User: The target is an acetyltransferase from Bacillota: MQHKGTQILETERLILRPFQATDVEPVFQNWTSDEKVTTYLTWPTHQTLQDTEDYVQFCLQSYSQEKTYRWVIELKENQQPIGDISVVSLDERVQAAELGWVLGSKWWGQGYMPEALEAVTHFLLEEVGCLRITAVHDSENRPSGRVMEKVGMTYEGTLRQAARNNRGFVDIAVYSLLHSDRKSR
The starting design is a 70-residue minibinder: MEISEAVKRHIRLHMAYYGITDKDEVDRIIAEAEALAARGAESIEIGGEQVSFDEDKSFEQVKRILRRRN

Computed backbone of the complex, before any changes:
């Protein structure tokens, strides 16, 4: 793998960019404080701006490492941060990256997350040199599974009681995308 | 020795992960971490995990607990 860090990516409607110190208020308002958004996530809903500031400052600290892949999803039309997407785990032995993401509830159902994931997965597979991308979701979070299928990921199985999130102990569904999937047969 | 603001942030992120969100309790645990560091301790226990006062180690510990599931 040739790590490049969090490069700016552009799609038809989106800019994917690093977090900035000025993101704290819109990030808090648009997704981290919203319990509808955090139901299936492993992070507790943020109660105060300080909670979000701690998270954003951690992200800023992380960008000094070339292995950091952590994007704000910014909507081009009004420069609003609407969500984030990141590599949450790297396994360099098999050149694999695990993705996690979140989208503010105001922007659900408009194809934004599949659009962002296509850009991120292309970047990781073609420029960074990943051979395998994975993502997992709470098995009750069926919309997340549909997003994974829409970007061409393959369901691998459900692991029983394999994670803990804001719902407690949960089953997780596992999906993957291989570099070789892009070169069928 | 004194713990950095970054390390205090890492400790707060661990507390949130383990469901410790009451402000008075958070402030008390941060004060405990400062007292431990002043006595030469290298870590504090949060949720059964030893969170290091070394900024680089606690940063890596935060990366592990901030894994998001979709």
């Amino acid at each position: 793998m040739q790590h490049k860090g969090t490069q700016i990516l552009e799609t038809e409607r989106l800019i994917l960019r690093p977090f900035q110190a000025t993101d704290v208020e819109p990030v808090f308002q648009n997704w981290t404080s919203d319990e509808k958004v955090t139901t299936y996530l492993t992070w507790p809903t943020h109660q105060t701006l300080q909670d979000t500031e701690d998270y954003v400052q951690f992200c800023l600290q992380s960008y000094s490492q070339e292995k950091t892949y952590r994007w704000v999803i910014e909507l081009k039309e009004n420069q609003q941060p609407i969500g984030d997407i990141s590599v949450v785990s790297l396994d360099e032995r098999v050149q694999a990256a695990e993705l996690g993401w979140v989208l503010g509830s105001k922007w659900w159902g408009q194809g934004y997350m599949p659009e962002a994931l296509e850009a991120v997965t292309h970047f990781l597979l073609e420029e960074v040199g990943c051979l395998r991308i994975t993502a997992v979701h709470d098995s009750e979070n069926r919309p997340s599974g549909r997003v994974m299928e829409k970007v061409g990921m393959t369901y691998e199985g459900t692991l029983r009681q394999a994670a803990r999130n804001n719902r407690g102990f949960v089953d997780i569904a596992v999906y993957s995308l291989l570099h070789s999937d892009r070169k069928s047969r | 020795m004194e713990i950095s603001e970054a390390v205090k942030r890492h400790i707060r992120l661990h507390m949130a992960y383990y469901g410790i969100t009451d402000k008075d309790e958070v402030d008390r645990i941060i004060a405990e971490a400062e007292a431990l560091a002043a006595r030469g301790a290298e870590s504090i226990e949060i949720g059964g995990e030893q969170v290091s006062f070394d900024e680089d180690k606690s940063f890596e510990q935060v990366k592990r607990i901030l894994r998001r599931r979709n």
How does it sit on the target?

Expert: Binder helices 1 and 3 lie against a target helix. Binder L13, F59, V62, K63 and L66 surround target F58, while binder R12 forms a salt bridge with target D54. The binder's tail, R67 to N70, reaches past target T42 to the strands carrying E98, W101 and V136. All structures and outcomes here come from computation, with nothing measured experimentally.

User: Binder N70 hydrogen bonds to the backbone of target L99, W101 and V136. What does N70Q do?

Expert: This mutant scores above the start and becomes the incumbent, the design that further edits build on. Q70 loses the bond to target L99, keeps those to W101 and V136, and pairs its backbone with D138. Binder R69 also gains backbone bonds to target T42. The extra methylene may let the tail settle more comfortably.

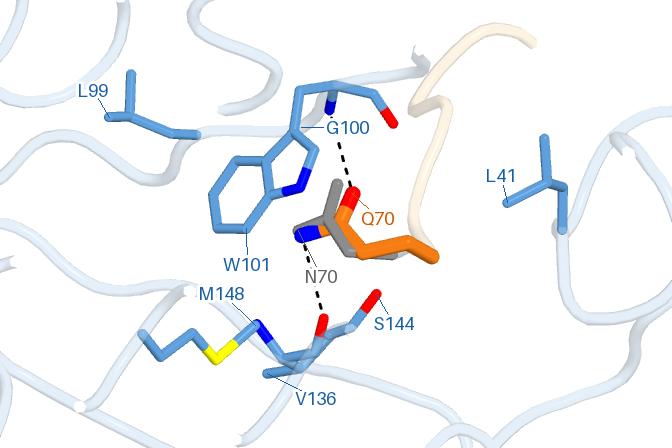
N70Q is shown near target L99, W101 and V136, with the old side chain gray, the new one orange and target residues blue. These views use one predicted model apiece and draw its polar contacts as dashes; the text follows the consensus of the predictions, so the two can differ.

User: What about A16M, F59M and R67E together? A16 grazes target P44, F59 rests on target F58, Q61 and S62, and R67 contacts target T42 and V88.

Expert: The mutant scores below the incumbent. M16 reaches target H46 and M59 keeps the same partners, but E67 lacks the backbone bond to target T42. Losing the aromatic ring or reversing the charge could each be responsible.

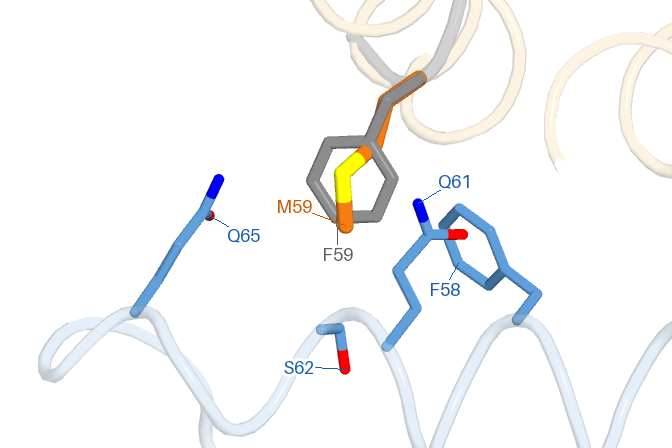
F59M is shown beside target F58, Q61, S62 and Q65.

User: Binder R12 pairs with target D54, and L13 lies against target D54 and F58. How do R12F and L13A fare?

Expert: They score far below the incumbent, and the binder cannot be placed reliably. Removing a charge pair and shrinking a hydrophobic side chain could both hurt, though this mutant cannot separate them.

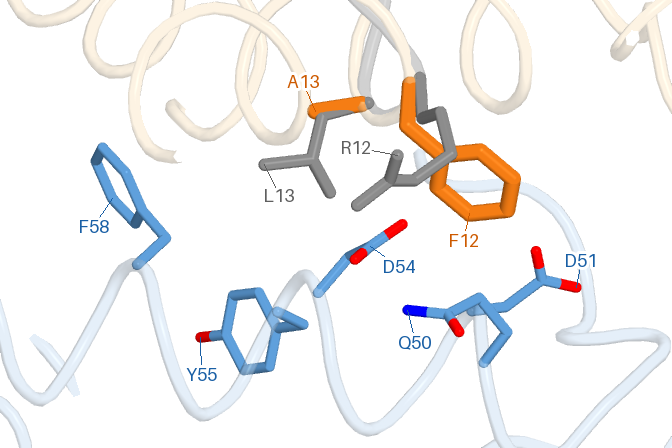
R12F and L13A are laid onto the earlier design's pose, near target D54, Y55 and F58.

User: And R12L alone, replacing that same partner of target D54?

Expert: It also scores far below the incumbent, with no dependable pose. This isolates position 12 and suggests that its salt bridge is an important anchor, which neither leucine nor phenylalanine can supply.

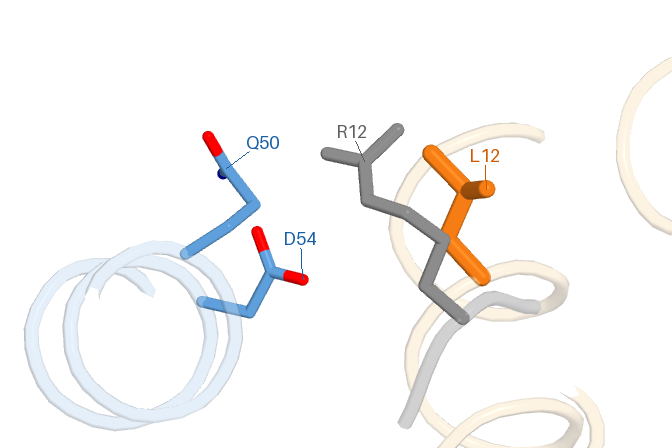
R12L is shown near target Q50 and D54.

User: Binder L13 and V62 both touch target F58. What happens with L13V and V62M?

Expert: The pair scores below the incumbent. M62 still meets target F58, whereas V13 loses it and only brushes D54. Valine is shorter and less suited to a helix than leucine, making it the likelier cause, although methionine may contribute.

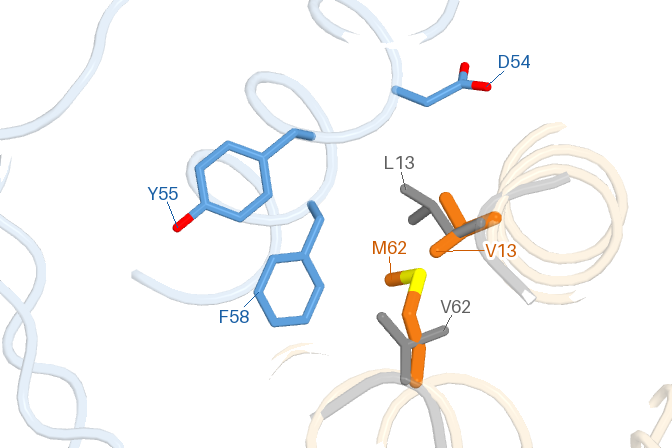
L13V and V62M are shown with target D54, Y55 and F58.

User: Suppose the edits are R68N and Q70N. R68 contacts target W43 and Y55 and pairs with D84, while Q70 bonds to target W101, V136, D138 and N141.

Expert: That mutant scores below the incumbent. N68 only skims target L41 and T42, N70 lacks the bonds to target D138 and N141, and binder R69 loses its backbone bonds to target T42. The shorter side chains seem to loosen the whole tail.

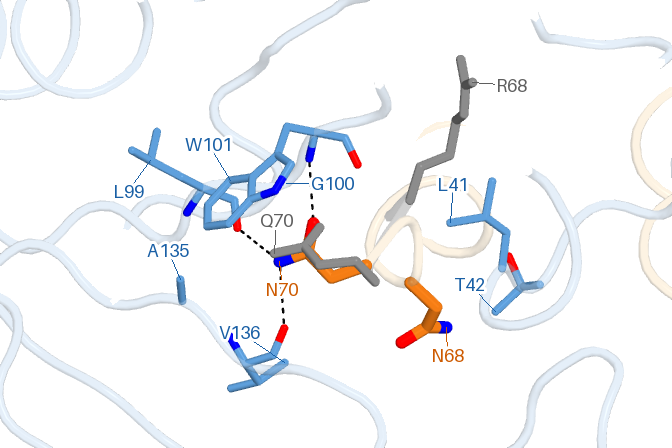
Q70N and R68N are shown among target L41, T42, W101 and V136.

User: How about F59Q with Q70L? These replace the ring against target F58 and the amide bonded to target W101 and V136.

Expert: Together they score far below the incumbent, leaving the binder's position uncertain. Plausibly both are mismatches: glutamine puts a polar group against an aromatic surface, and leucine's side chain cannot hydrogen bond to the target backbone.

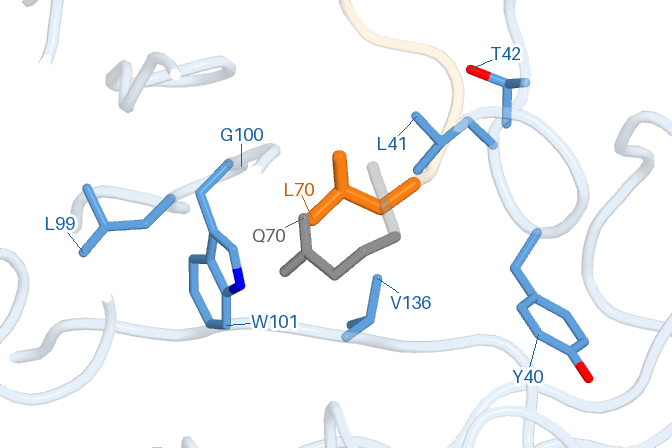
Q70L is shown near target L99, G100, W101 and V136.

User: What of H14W, A16L and R68H? H14 has no consistent target contact, A16 grazes target P44, and R68 engages target W43, Y55 and D84.

Expert: This combination scores above the incumbent, so all three edits carry forward. L16 packs against target P44 and D51, binder Y17 now meets target W43 and P44, and binder L13 adds target Y55. H68 stays against target W43 and Y55 but gives up the Y55 hydrogen bond and D84 salt bridge. W14 has no lasting contact. Broader packing along helix 1 is a likely reason, though no edit is isolated.

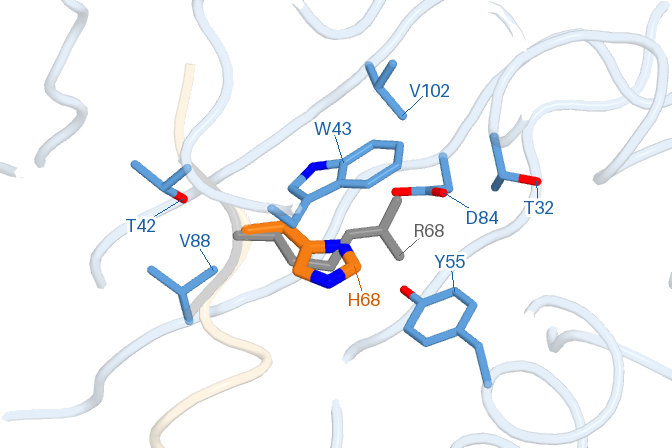
R68H is shown with target W43, Y55 and D84.

User: Neither I3 nor G47, both in binder loops, regularly touches the target. What do I3L and G47A do?

Expert: The mutant scores above the incumbent and takes its place. Neither new residue makes steady contact either, so the interface contacts do not explain the gain.

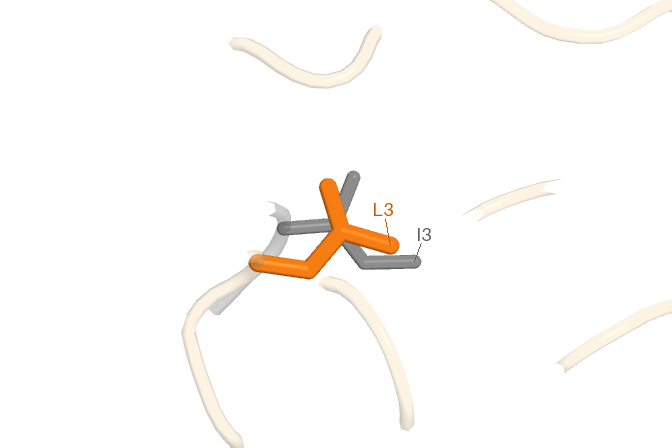
I3L is shown with no target residue close enough to draw.

User: Binder K63 lies along target F58 and hydrogen bonds to target Q65. How does K63Y compare?

Expert: It scores below the incumbent. Tyrosine keeps target F58, adds S62 and trades the Q65 bond for one to T68. Lysine's flexibility, charge or bond to Q65 may be worth more than these new contacts.

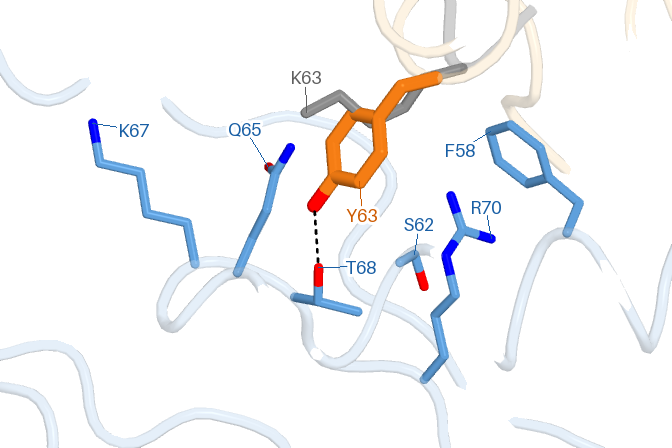
K63Y is shown beside target F58, S62, Q65 and T68.

User: Consider R9I with H68M. R9 touches target D54 and Q57 and bonds to Q61, while H68 sits against target W43 and Y55.

Expert: The result is a score below the incumbent's. I9 keeps the packing but loses the bond to target Q61. M68 leaves both aromatic partners, and binder R69 loses packing with target T42, V88 and E98. A ring at 68 may help position the tail, though the lost bond could matter too.

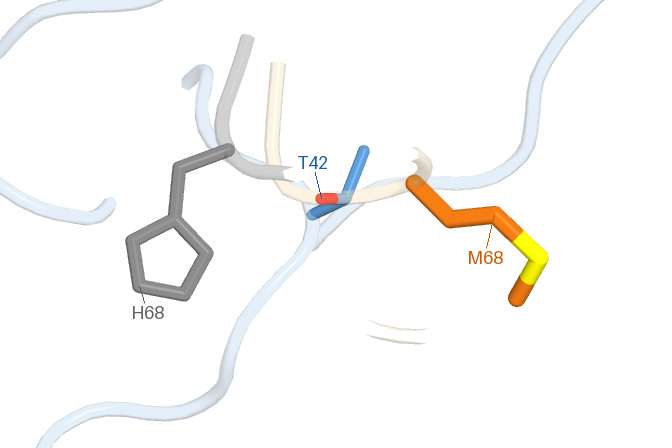
H68M is shown near target T42, with the old binder laid onto the new pose.

User: What about H10E, F59L and H68P? H10 bonds to target Q61, F59 covers target F58, Q61 and S62, and H68 meets target W43 and Y55.

Expert: This mutant scores far below the incumbent and yields no trustworthy placement. Three contact sites change at once, and proline also restricts the tail's backbone, so the cause remains open.

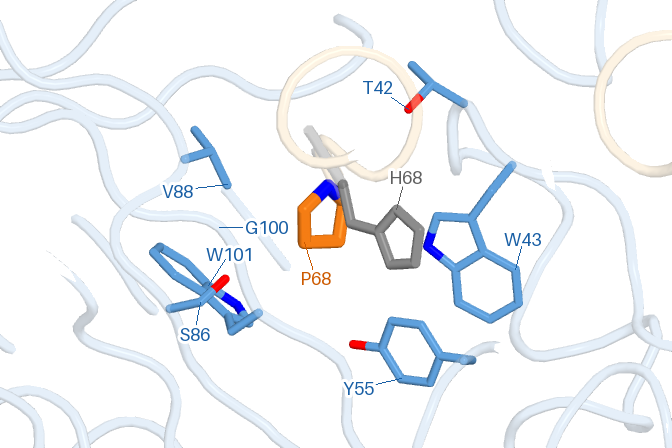
H68P is shown among target T42, W43, Y55 and V88.

User: Binder V62 touches target F58. What does V62R do?

Expert: It scores far below the incumbent. Arginine still contacts target F58 and bonds to Q61, but binder R9 and E55 lose their own bonds to that glutamine, and binder L13 comes off target F58. The long, charged side chain appears to disrupt its neighbours.

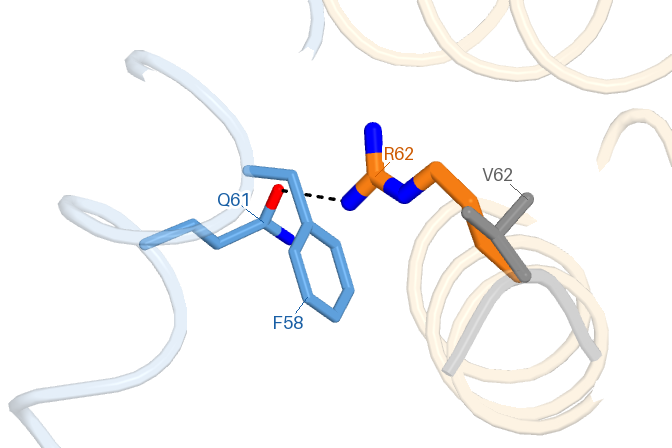
V62R is shown with target F58 and Q61.

User: And H68F, changing the ring that lies against target W43 and Y55?

Expert: Phenylalanine scores below the incumbent's histidine. It keeps both partners, yet binder R67 loses its bond to the backbone of target V88, and binder R69 loses packing with target T42 and V88. The larger, nonpolar ring may nudge the adjoining tail out of place.

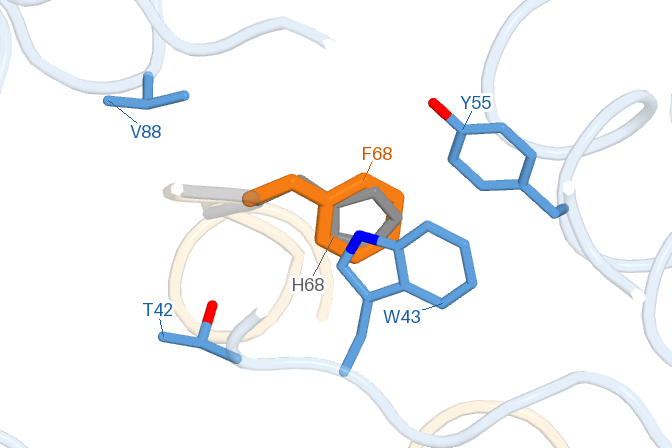
H68F is shown beside target T42, W43, Y55 and V88.

User: How does F59W fare, given that F59 rests on target F58, Q61 and S62?

Expert: The mutant scores far below the incumbent. W59 leaves target S62 and hydrogen bonds to Q61, while binder R9 and H10 lose their bonds to it. As with V62R, a bulkier residue seems to gain its own bond at the expense of the surrounding network.

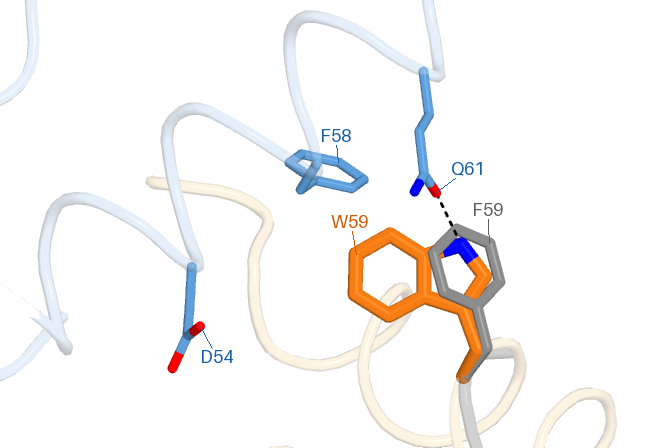
F59W is shown near target D54, F58 and Q61, with the old binder laid onto the new pose.

User: Binder R69 forms a salt bridge with target E98, bonds through its backbone to target T42, and touches target V88 and V136. What happens with R69G?

Expert: It scores below the incumbent. Glycine makes only glancing contacts, and binder Q70 loses bonds to target W101 and D138. Binder R67 takes over the salt bridge to target E98, but apparently cannot make up for the lost packing and a more flexible backbone.

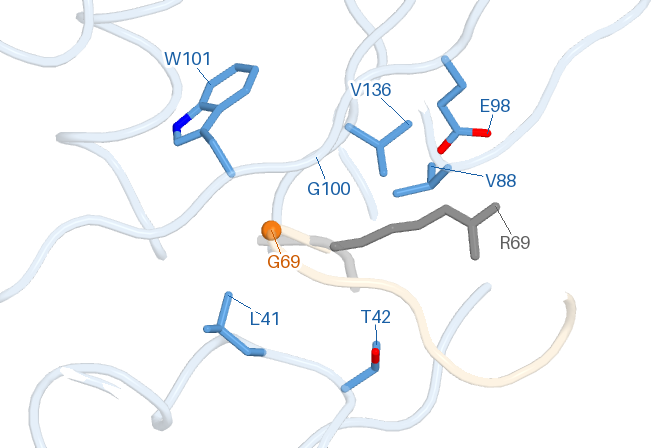
R69G is shown among target T42, V88, E98 and W101.

User: What if H68Y and R69E come together, changing the ring against target W43 and Y55 and the partner of target E98?

Expert: They score far below the incumbent. Y68 adds contacts with target D84 and G100 and a bond to Y55, but E69 puts a negative charge near target E98. Binder Q70 also loses bonds to target V136 and N141. Charge repulsion is a likely cause, although the larger ring may share the blame.

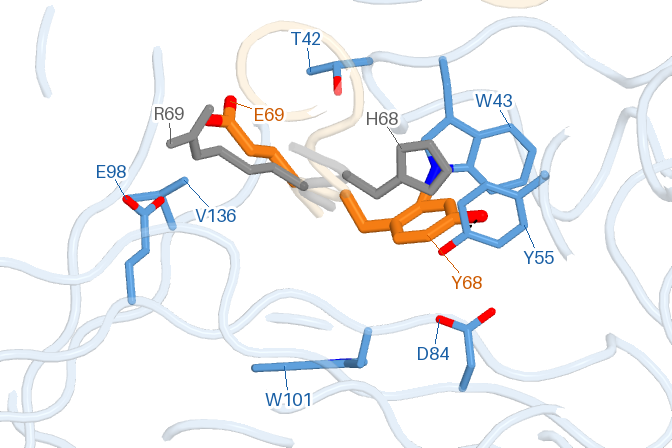
R69E and H68Y are shown with target W43, Y55, D84 and E98.

User: Binder L16 contacts target P44 and D51, and L66 contacts target Y55 and F58. How do L16H and L66V compare?

Expert: This pair scores below the incumbent. H16 bonds to the backbone of target P44 and touches H46 but leaves D51, while V66 keeps both partners. Leucine may fill either site better, though the two effects cannot be separated.

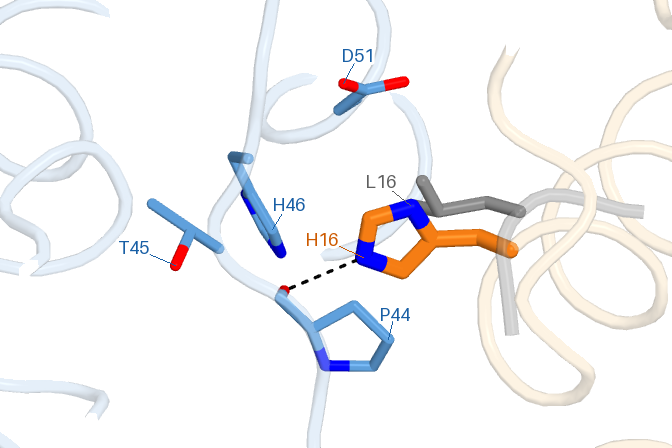
L16H is shown near target P44, T45, H46 and D51.

User: Which design comes out best overall?

Expert: The incumbent carrying I3L, H14W, A16L, G47A, R68H and N70Q, which scores far above the start and has a confidently predicted interface.
Its sequence is: MELSEAVKRHIRLWMLYYGITDKDEVDRIIAEAEALAARGAESIEIAGEQVSFDEDKSFEQVKRILRHRQ

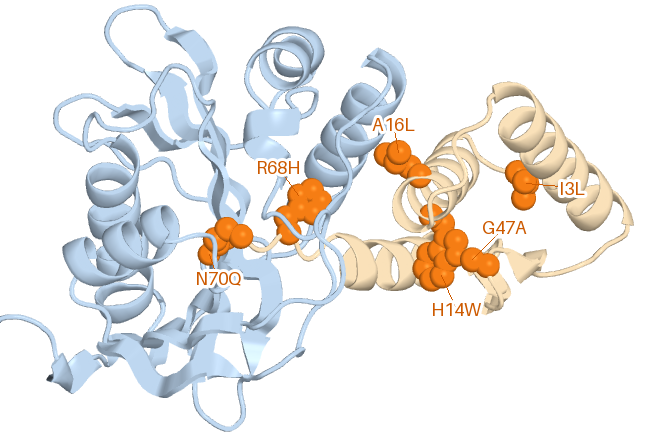
The whole final complex is shown with the target pale blue, the binder pale orange and side chains that differ from the start as orange spheres.

User: What does this target want from a binder?

Expert: The predictions favor a closely fitted hydrophobic patch around target Y55 and F58, supplied by binder L13, F59, V62 and L66, with K63 alongside reaching target Q65. Binder L16 and Y17 extend that patch over target W43 and P44. At its edge, they favor arginine at binder position 12 opposite target D54, and hydrogen bonds from binder R9, H10 and E55 to target Q61.

In the binder's tail, they favor a compact ring at 68 against target W43 and Y55, with histidine preferred to phenylalanine. Position 69 suits arginine, facing target E98, and position 70 suits glutamine, whose amide reaches the backbone of target W101 and V136.

For predicted binding, avoid a hydrophobic residue at binder position 12, glycine or probably an acid at 69, and bulkier residues at 59 or 62 that disturb the bonds around target Q61. A new contact is worth little here if neighbouring residues lose theirs.